The target is a DinB-like domain-containing protein from Micrococcaceae, possibly one domain of a longer chain. Its site combines a helical surface with flanking loops, and the design is a 65-residue minibinder. The structures are models, so every effect on binding is computed rather than measured.

Target: MDQTGAMDATDILTDLARRPLDQLDLFWGEVHPTRLNAHPGGHPNSIAWLVWHAGRETDAQVAALAGVEETWTAGDWPGRFGPTVPAEGHGFGHSSAEARAVVVTDKGLLRDYLAAVTGAATGYLGRLRSDDLGVVVDEGWHPPVTRGARLVSIFADALQHVGQAAYVAGMPDGD

Starting binder, our first lead: MPYSMEEVKKILDNPETSKEELVDRLLNMLDHYTAGEIQQIARYVVKKNPELKEVFEKAGVEVKE

Structure prediction before any mutation:
């Protein structure tokens, strides 16, 4: 029981991995469905895009690290979301037009997907050892990116986008 | 960094992307990065498109040689 009374790096990452869904749950009940696809201030990233993107980027990148099929395809989430949501990709690098084209009308579906992805991510983290985190996974950046650094970035990116969704949700109606 | 440099380069080097569309995608990508990562992207883009240096500077990114 090497974790009795101590927290290791994978426990810290697991805490971080849960924060996007925890943040969503703080405000999601107050988001009217009519606000999901609004573009206040003209910004291309709607609440729907932001939450979908948080789930998709986490899913795709954790699945790549783990060497497994994405939650997205394994659970036929493209079929559930329907044709107004891209079946492939995760929104990174979207043009403004592409971001605006993402439309989700089912508020519960957005949360359900993020919850499924969070469960898969925490499951992956539970199978890691702390010394796995130092392994280089991407030589293209300076410094080279380790597994641990990539995981921090994945979950921070998701949390940032959910935080943006929370901010938009708190804005006055004036779309 | 949440995305591989190879994936980033595929977006940046797409020959079917106009320079106007490239700028749009770049500005939408900026919130994913630390300042050091933005520098790496900006140097890559400006090397191939020197005229875009001013776009980064207007967004608050000083492009270092």
């Amino acid at each position: 029981m090497d974790q009795t009374g101590a927290m290791d790096a994978t426990d810290i990452l697991t805490d971080l991995a849960r924060r996007p869904l925890d943040q969503l749950d703080l405000f999601w009940g107050e988001v009217h469905p009519t606000r999901l696809n609004a573009h206040p201030g003209g910004h291309p990233n709607s609440i729907a895009w932001l939450v979908w993107h948080a789930g998709r980027e986490t899913d795709a990148q954790v699945a790549a690290l783990a060497g497994v099929e994405e939650t997205w395809t394994a659970g036929d989430w493209p079929g559930r979301f329907g044709p107004t949501v891209p079946a492939e990709g995760h929104g990174f690098g979207h043009s403004s037009a592409e971001a605006r084209a993402v439309v989700v009308t089912d508020k519960g579906l957005l949360r359900d997907y993020l919850a499924a992805v969070t469960g898969a991510a925490t499951g992956y983290l539970g199978r890691l050892r702390s010394d796995d985190l130092g392994v280089v996974v991407d030589e293209g950046w300076h410094p080279p990116v380790t597994r641990g650094a990539r995981l921090v970035s994945i979950f921070a990116d998701a949390l940032q986008h959910v935080g943006q969704a929370a901010y938009v949700a708190g804005m006055p109606d004036g779309d | 960094m949440p995305y591989s440099m190879e994936e980033v380069k595929k977006i940046l080097d797409n020959p079917e992307t106009s320079k106007e569309e490239l700028v749009d995608r770049l500005l939408n990508m900026l919130d994913h990065y630390t300042a050091g990562e933005i520098q790496q992207i900006a140097r890559y883009v400006v090397k191939k498109n020197p005229e875009l240096k001013e776009v980064f500077e207007k967004a608050g990114v000083e492009v270092k040689e």

All edits are to the binder, and each round builds on the current lead.

## Round 1

Q: What verdict would you give p.Met5Phe, p.Asp31Ala and p.Ile41Asn?

A: Very unfavourable; predicted binding falls sharply. In the lead, binder Met5 and Ile41 rest on target Trp141, while Asp31 hydrogen-bonds to target Gln164. The variant has no reliable pose, so we cannot assign blame.

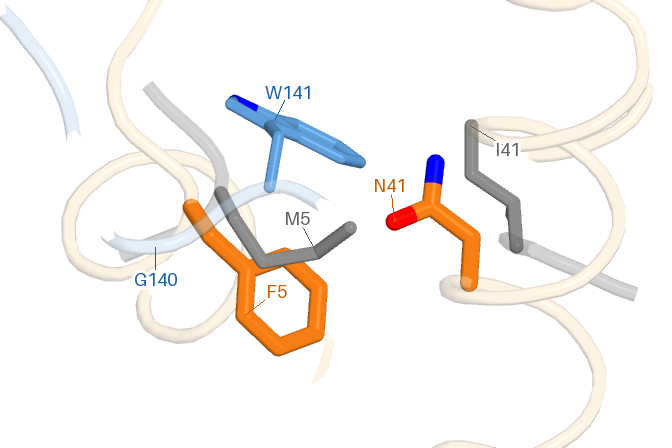
Edits p.Met5Phe and p.Ile41Asn near Gly140 and Trp141, with old side chains gray, new ones orange and target residues blue. These views use one predicted model apiece and draw its polar contacts as dashes; some don't hold up in repeat predictions, and the text doesn't count them.

## Round 2

Q: Does a variant with p.Val8Phe, p.Glu21Asn and p.Asn28Glu retain less affinity?

A: Yes, far less is predicted. Binder Val8 lies against target Phe92, Asn28 hydrogen-bonds to target His94 and Ser96, and Glu21 is peripheral. Larger residues at 8 and 28 may fit badly, but no dependable pose emerges to show it.

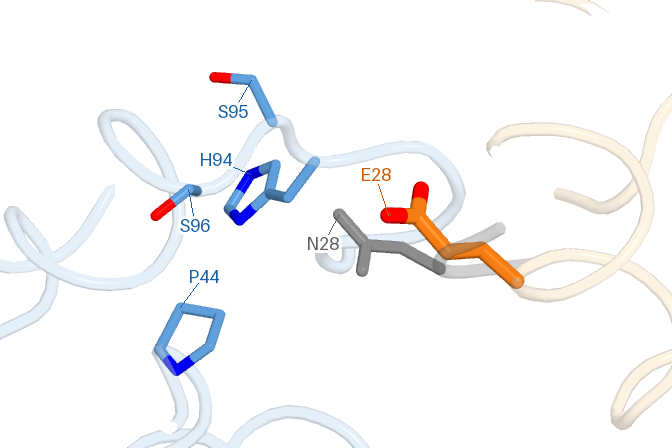
Edit p.Asn28Glu beside target His94, Ser95 and Ser96.

## Round 3

Q: Imagine the lead with p.Ser4His, p.Glu7Leu and p.Arg25Ser. How would affinity compare?

A: Much lower, the model predicts, and the pose is uncertain. Binder Ser4 only grazes the target, but Glu7 hydrogen-bonds to target His90 and Arg25 forms a salt bridge with target Glu98. Leucine and serine cannot reproduce those interactions.

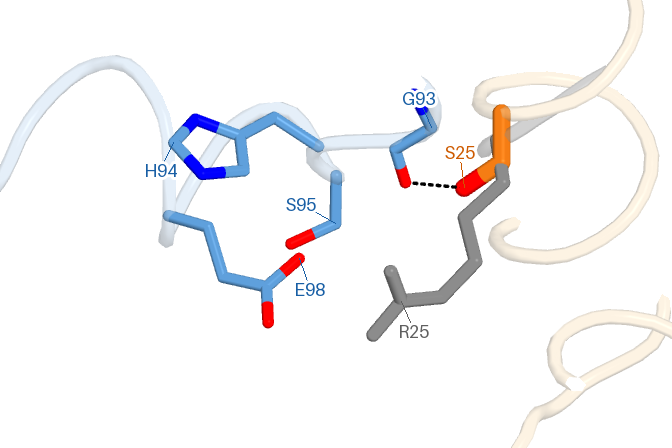
Edit p.Arg25Ser near target Gly93, Ser95 and Glu98.

## Round 4

Q: How would you summarise p.Pro2Ile, p.Tyr3Leu and p.Asp31Pro?

A: Predicted binding is essentially unaltered, so the lead stays. Binder Ile2 adds packing on target Phe92, Ile154 and Asp157. Leu3 still touches target His90 and Phe92 but loses the hydrogen bond to Asp157, and Pro31 gives up those to target Gln160 and Gln164. Gains may offset losses.

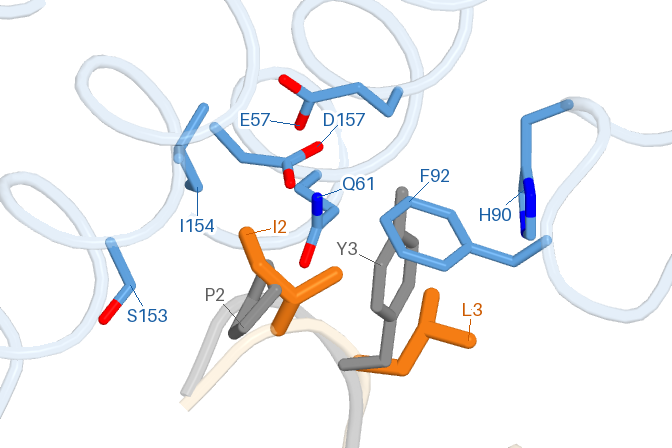
Edits p.Tyr3Leu and p.Pro2Ile among target Gln61, His90, Phe92, Ile154 and Asp157.

## Round 5

Q: In which direction do p.Pro2Val and p.Arg25Trp push binding?

A: Steeply downward, in the prediction. Binder Val2 trades a backbone hydrogen bond to target Gln61 for one to Arg150. On helix 2, Trp25 lies along target residues 92–94, losing arginine's bonds to Gly93 and Glu98. The missing charge is a plausible cause, though neither edit is isolated.

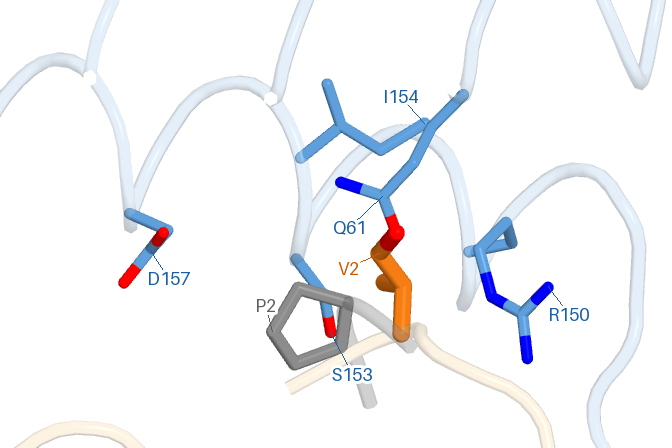
Edit p.Pro2Val near target Gln61, Arg150 and Ser153.

## Round 6

Q: Are p.Glu7Phe, p.Tyr33Asp and p.Ile41Asn an upgrade or a downgrade?

A: A predicted downgrade. Binder Phe7 exchanges a hydrogen bond to target His90 for packing on His90 and Phe92. Asp33 largely abandons tyrosine's contact with target Phe92 and Trp141, while Asn41 still meets Trp141. Polar replacements probably cover these aromatic rings poorly.

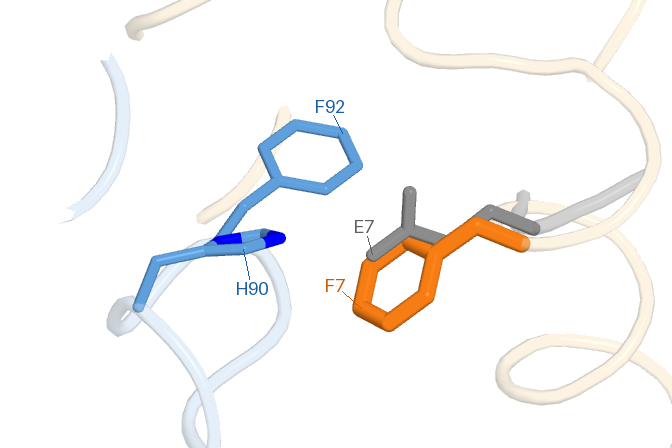
Edit p.Glu7Phe beside target His90 and Phe92.

## Round 7

Q: What is your verdict on p.Asp24Ser?

A: Unfavourable; predicted binding goes down. On binder helix 2, serine preserves hydrogen bonding to target Ser96 but loses aspartate's packing on Ser95 and Ser96. Binder Met1 also slips from target Trp141, Arg150 and Ser153. Hydrogen bonding alone seems insufficient here.

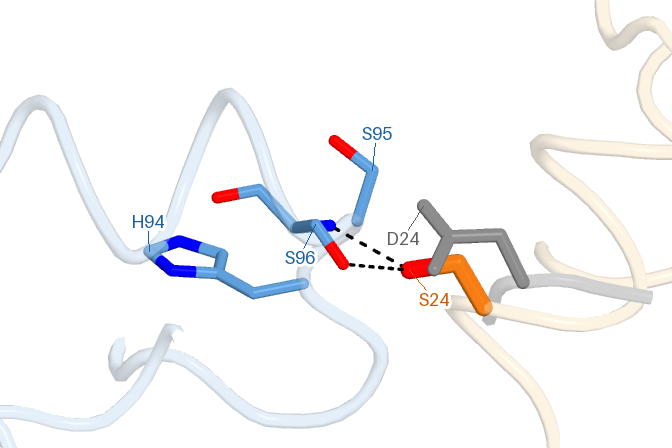
Edit p.Asp24Ser beside target Ser95 and Ser96.

## Round 8

Q: Do p.Met1Phe and p.Arg25Lys leave less affinity than the current lead has?

A: No, about the same is predicted, and the lead stands. Binder Phe1 takes over methionine's packing on target Trp141 and Val145. Lys25, long and positive like arginine, keeps the bonds to target Gly93 and Glu98. Conserving the chemistry apparently suffices.

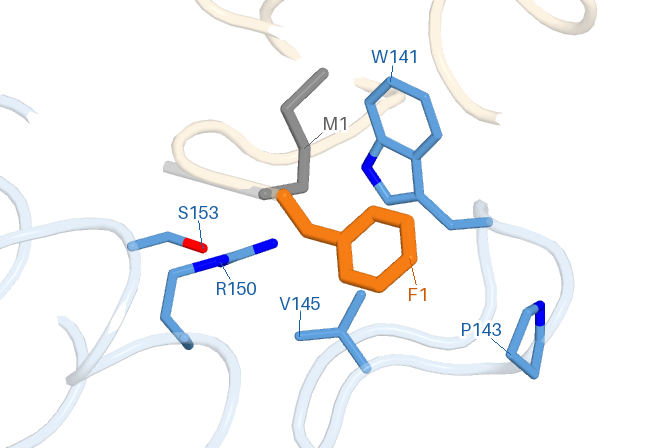
Edit p.Met1Phe among target Trp141, Val145, Arg150 and Ser153.

## Round 9

Q: Suppose only p.Met5Gln changes. How does affinity compare?

A: Predicted affinity is higher, and this becomes the current lead. On binder helix 1, glutamine keeps methionine's packing on target Gly140 and Trp141 and adds a hydrogen bond to the Gly140 backbone. That bond may explain the gain, although binder Tyr33 and Glu37 lose contact with Trp141.

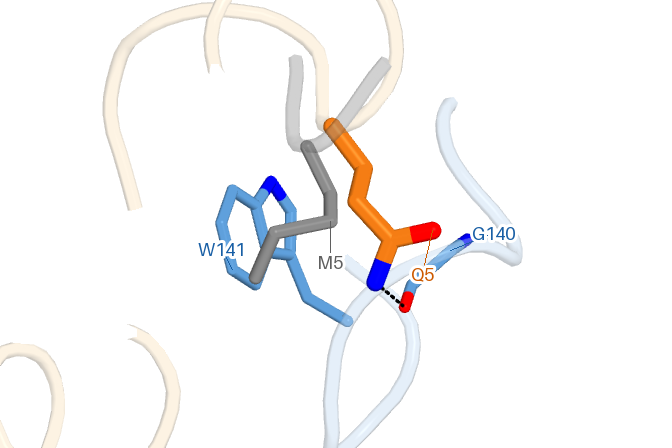
Edit p.Met5Gln beside target Gly140 and Trp141.

## Round 10

Q: What is the binding consequence of p.Gln5Pro with p.Glu51Lys?

A: Enhanced binding is predicted, and both edits carry forward. Binder Pro5 retains packing on target Trp141 but lets go of Gly140, so glutamine's hydrogen bond is dispensable. Proline often suits the start of a helix and may steady it. Residue 51, on helix 4, makes no lasting target contact before or after, yet its charge reversal could contribute.

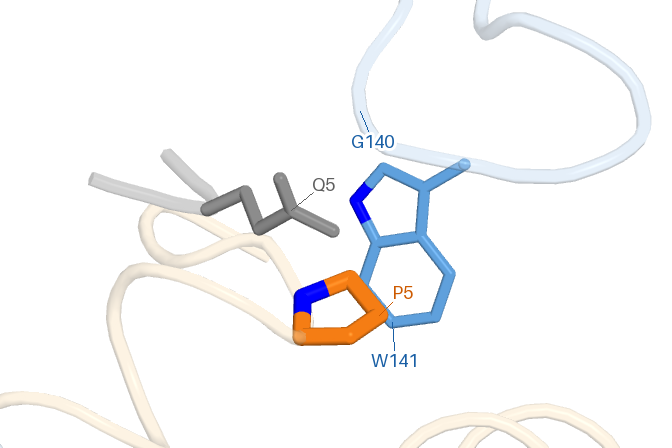
Edit p.Gln5Pro near target Gly140 and Trp141, with the old binder superimposed on the new pose.

## Round 11

Q: Which way do p.Pro2Ser, p.Val8Ile and p.Asp31Asn move binding?

A: Downward, by prediction. Binder Ser2 gains hydrogen bonding to target Gln61, and Ile8 keeps valine's contact with target Phe92. However, Asn31 loses the bond to target Gln164, and binder Met1 leaves target Trp141 and Val145. These losses may outweigh the gain.

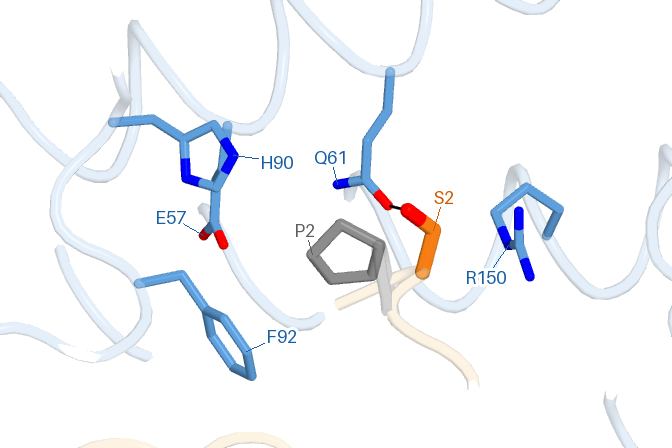
Edit p.Pro2Ser near target Gln61 and Arg150.

## Round 12

Q: Do p.Tyr33Trp and p.Gln40Tyr make an upgrade or a downgrade?

A: A large predicted downgrade. Binder Trp33 touches target Phe92 but no longer Trp141. On helix 3, Tyr40 keeps Trp141 but loses glutamine's packing and backbone hydrogen bond at target His142. The bigger side chains seem to fit this loop less well.

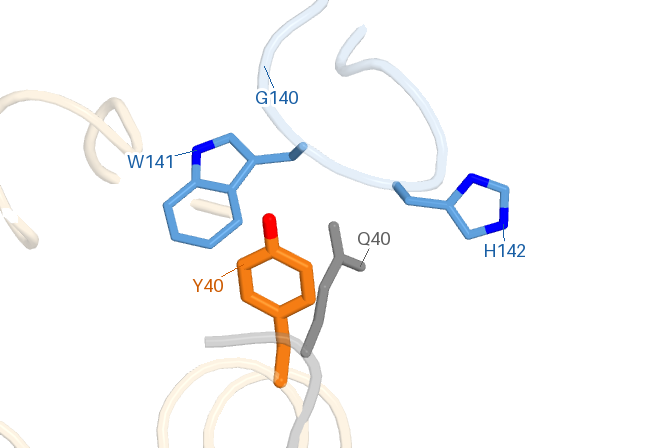
Edit p.Gln40Tyr beside target Trp141 and His142.

## Round 13

Q: What verdict does p.Tyr3Phe earn?

A: Neutral; predicted binding is flat, and the edit is not kept. Removing the hydroxyl in the binder's N-terminal loop costs a hydrogen bond to target His90, but the ring still contacts His90 and Phe92 and adds Glu57. The hydroxyl appears optional.

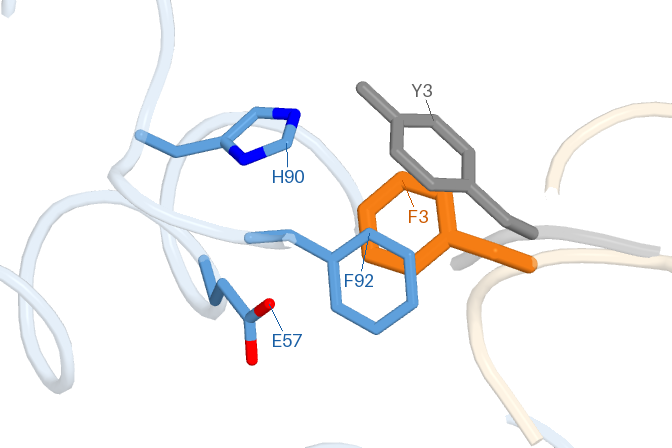
Edit p.Tyr3Phe among target Glu57, His90 and Phe92.

## Round 14

Q: Does a variant with p.Pro2Val, p.Tyr3Phe and p.Leu27Asn retain less affinity?

A: No, it is predicted to hold more, and becomes the current lead. Where binder Pro2 only brushes the target, Val2 nestles against Gln61, Ser153 and Ile154. Phe3 rests on target Gln61, His90 and Phe92, while residue 27 stays without steady contact. Since Phe3 alone is neutral, valine's packing is a plausible contributor, but Asn27 or the combination may matter. Val2 also appears in round 5, which strengthens suspicion of Trp25 there.

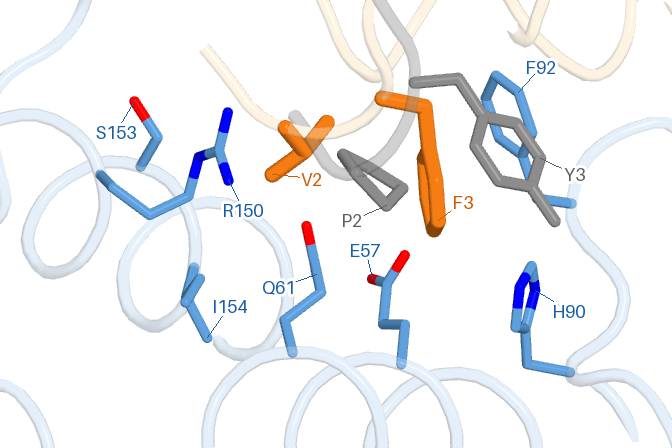
Edits p.Tyr3Phe and p.Pro2Val among target Gln61, His90, Phe92, Ser153 and Ile154.

## Round 15

Q: Picture the current lead with p.Pro5Asp and p.Glu37Asp. How would affinity compare?

A: Far lower, in the model. Binder Asp5 still touches target Trp141 but places a negative charge near target Asp138. On helix 3, the shorter Asp37 loses glutamate's contact with Trp141. Repulsion and lost packing could both contribute.

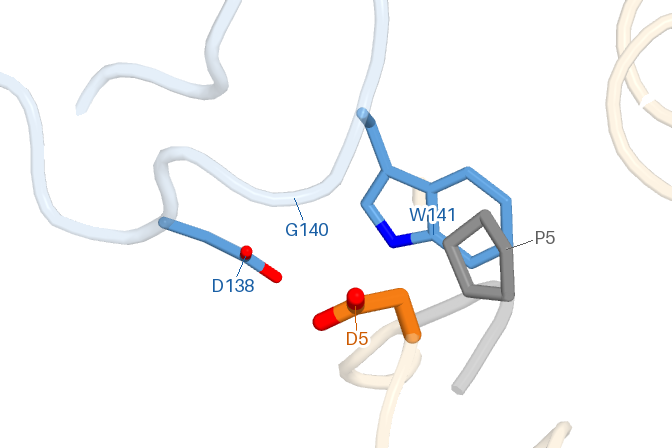
Edit p.Pro5Asp near target Asp138, Gly140 and Trp141.

## Round 16

Q: How would you sum up p.Arg25Trp with p.Tyr33His?

A: Greatly reduced predicted binding, with no trustworthy pose. Tryptophan cannot supply binder Arg25's salt bridge to target Glu98, and histidine offers less surface than Tyr33 for target Phe92 and Trp141. Either change could be responsible.

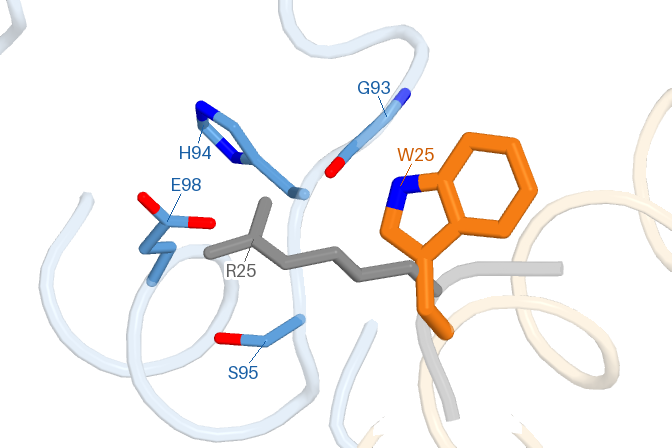
Edit p.Arg25Trp near target Gly93, Ser95 and Glu98.

## Round 17

Q: In which direction does p.Pro5Tyr push binding?

A: Downward, the model says. Tyrosine keeps proline's contact with target Trp141 and adds Gly140, but binder Met1, Val2 and Ile11 lose packing on target Val145, Gln61 and Gly93, respectively. Despite new hydrogen bonds elsewhere, the bulky ring may unsettle the binder's N-terminal segment.

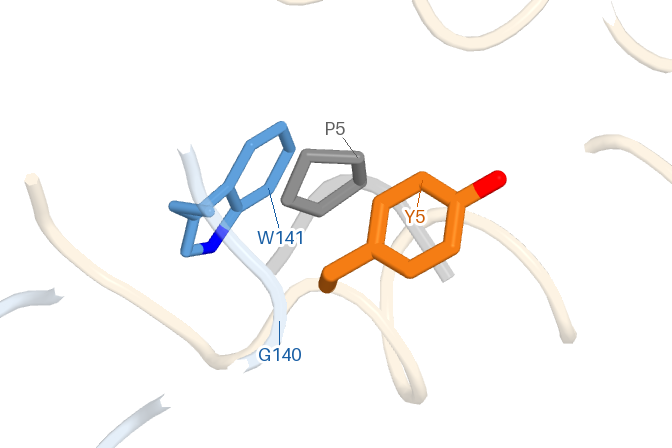
Edit p.Pro5Tyr beside target Gly140 and Trp141.

## Round 18

Q: Is p.Asp24Leu an upgrade or a downgrade?

A: A severe downgrade is predicted. Leucine's side chain cannot hydrogen-bond and only skims target Ser96, which aspartate grips. Binder Glu21 steps in at Ser96, but Met1 loses target Trp141, Val145 and Arg150. Together with round 7, this suggests position 24 needs both polarity and aspartate's fit.

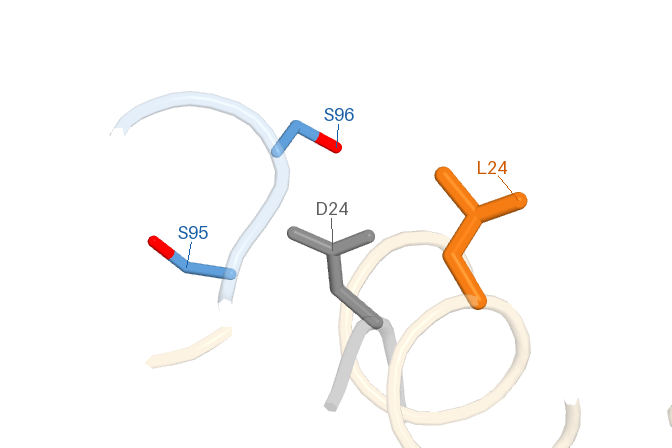
Edit p.Asp24Leu beside target Ser95 and Ser96.

## Round 19

Q: What verdict would you give p.Arg25His, p.His32Tyr and p.Gln40Phe?

A: Strongly unfavourable; predicted binding drops and no credible pose forms. In the lead, binder His32 hydrogen-bonds to target His53 and Glu57 amid Phe92, Asp157 and His161, a space tyrosine may crowd. The other edits probably forfeit the bonds to target Glu98 and His142. We cannot separate these effects.

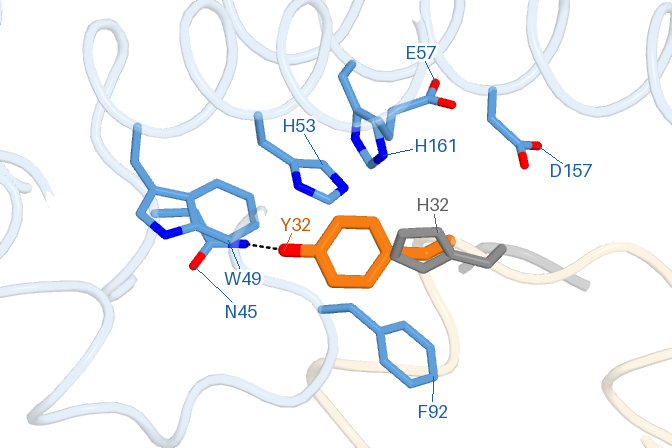
Edit p.His32Tyr among target His53, Glu57, Phe92, Asp157 and His161.

## What the target wants

The best design comes from round 14 and differs from the start by p.Pro2Val, p.Tyr3Phe, p.Met5Pro, p.Leu27Asn and p.Glu51Lys. Its predicted binding is far better than the starting binder's, and its modelled interface is confident.

Final binder: MVFSPEEVKKILDNPETSKEELVDRLNNMLDHYTAGEIQQIARYVVKKNPKLKEVFEKAGVEVKE

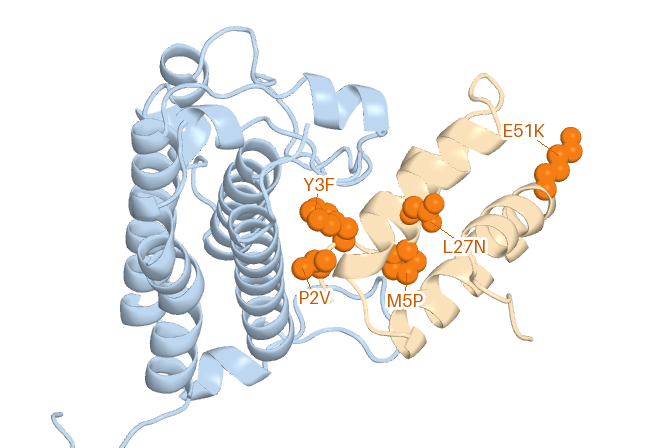
The final complex, with the target pale blue, the binder pale orange and side chains that differ from the start as orange spheres.

The predictions favor nonpolar cover for target Phe92, supplied by binder Phe3, Val8, Ile11, Met29 and Tyr33, and for target Trp141, supplied by Met1, Pro5, Tyr33 and Ile41. They accept methionine or phenylalanine at binder position 1 and either tyrosine or phenylalanine at 3. The best design has compact residues at 2 and 5, valine and proline, though both arrive alongside other edits.

On binder helix 2, they favor aspartate at 24 for target Ser96 and a long positive side chain at 25 for target Glu98. Binder Asn28, Asp31, His32 and Gln40 complete the polar network, although Asp31 can be replaced in one combination without predicted cost.

The predictions argue against serine or leucine at binder position 24 and tyrosine at 5. On the weaker evidence of combined edits, they also discourage losing the charge at 25, placing an acid near target Asp138, and replacing binder Tyr33 or Gln40.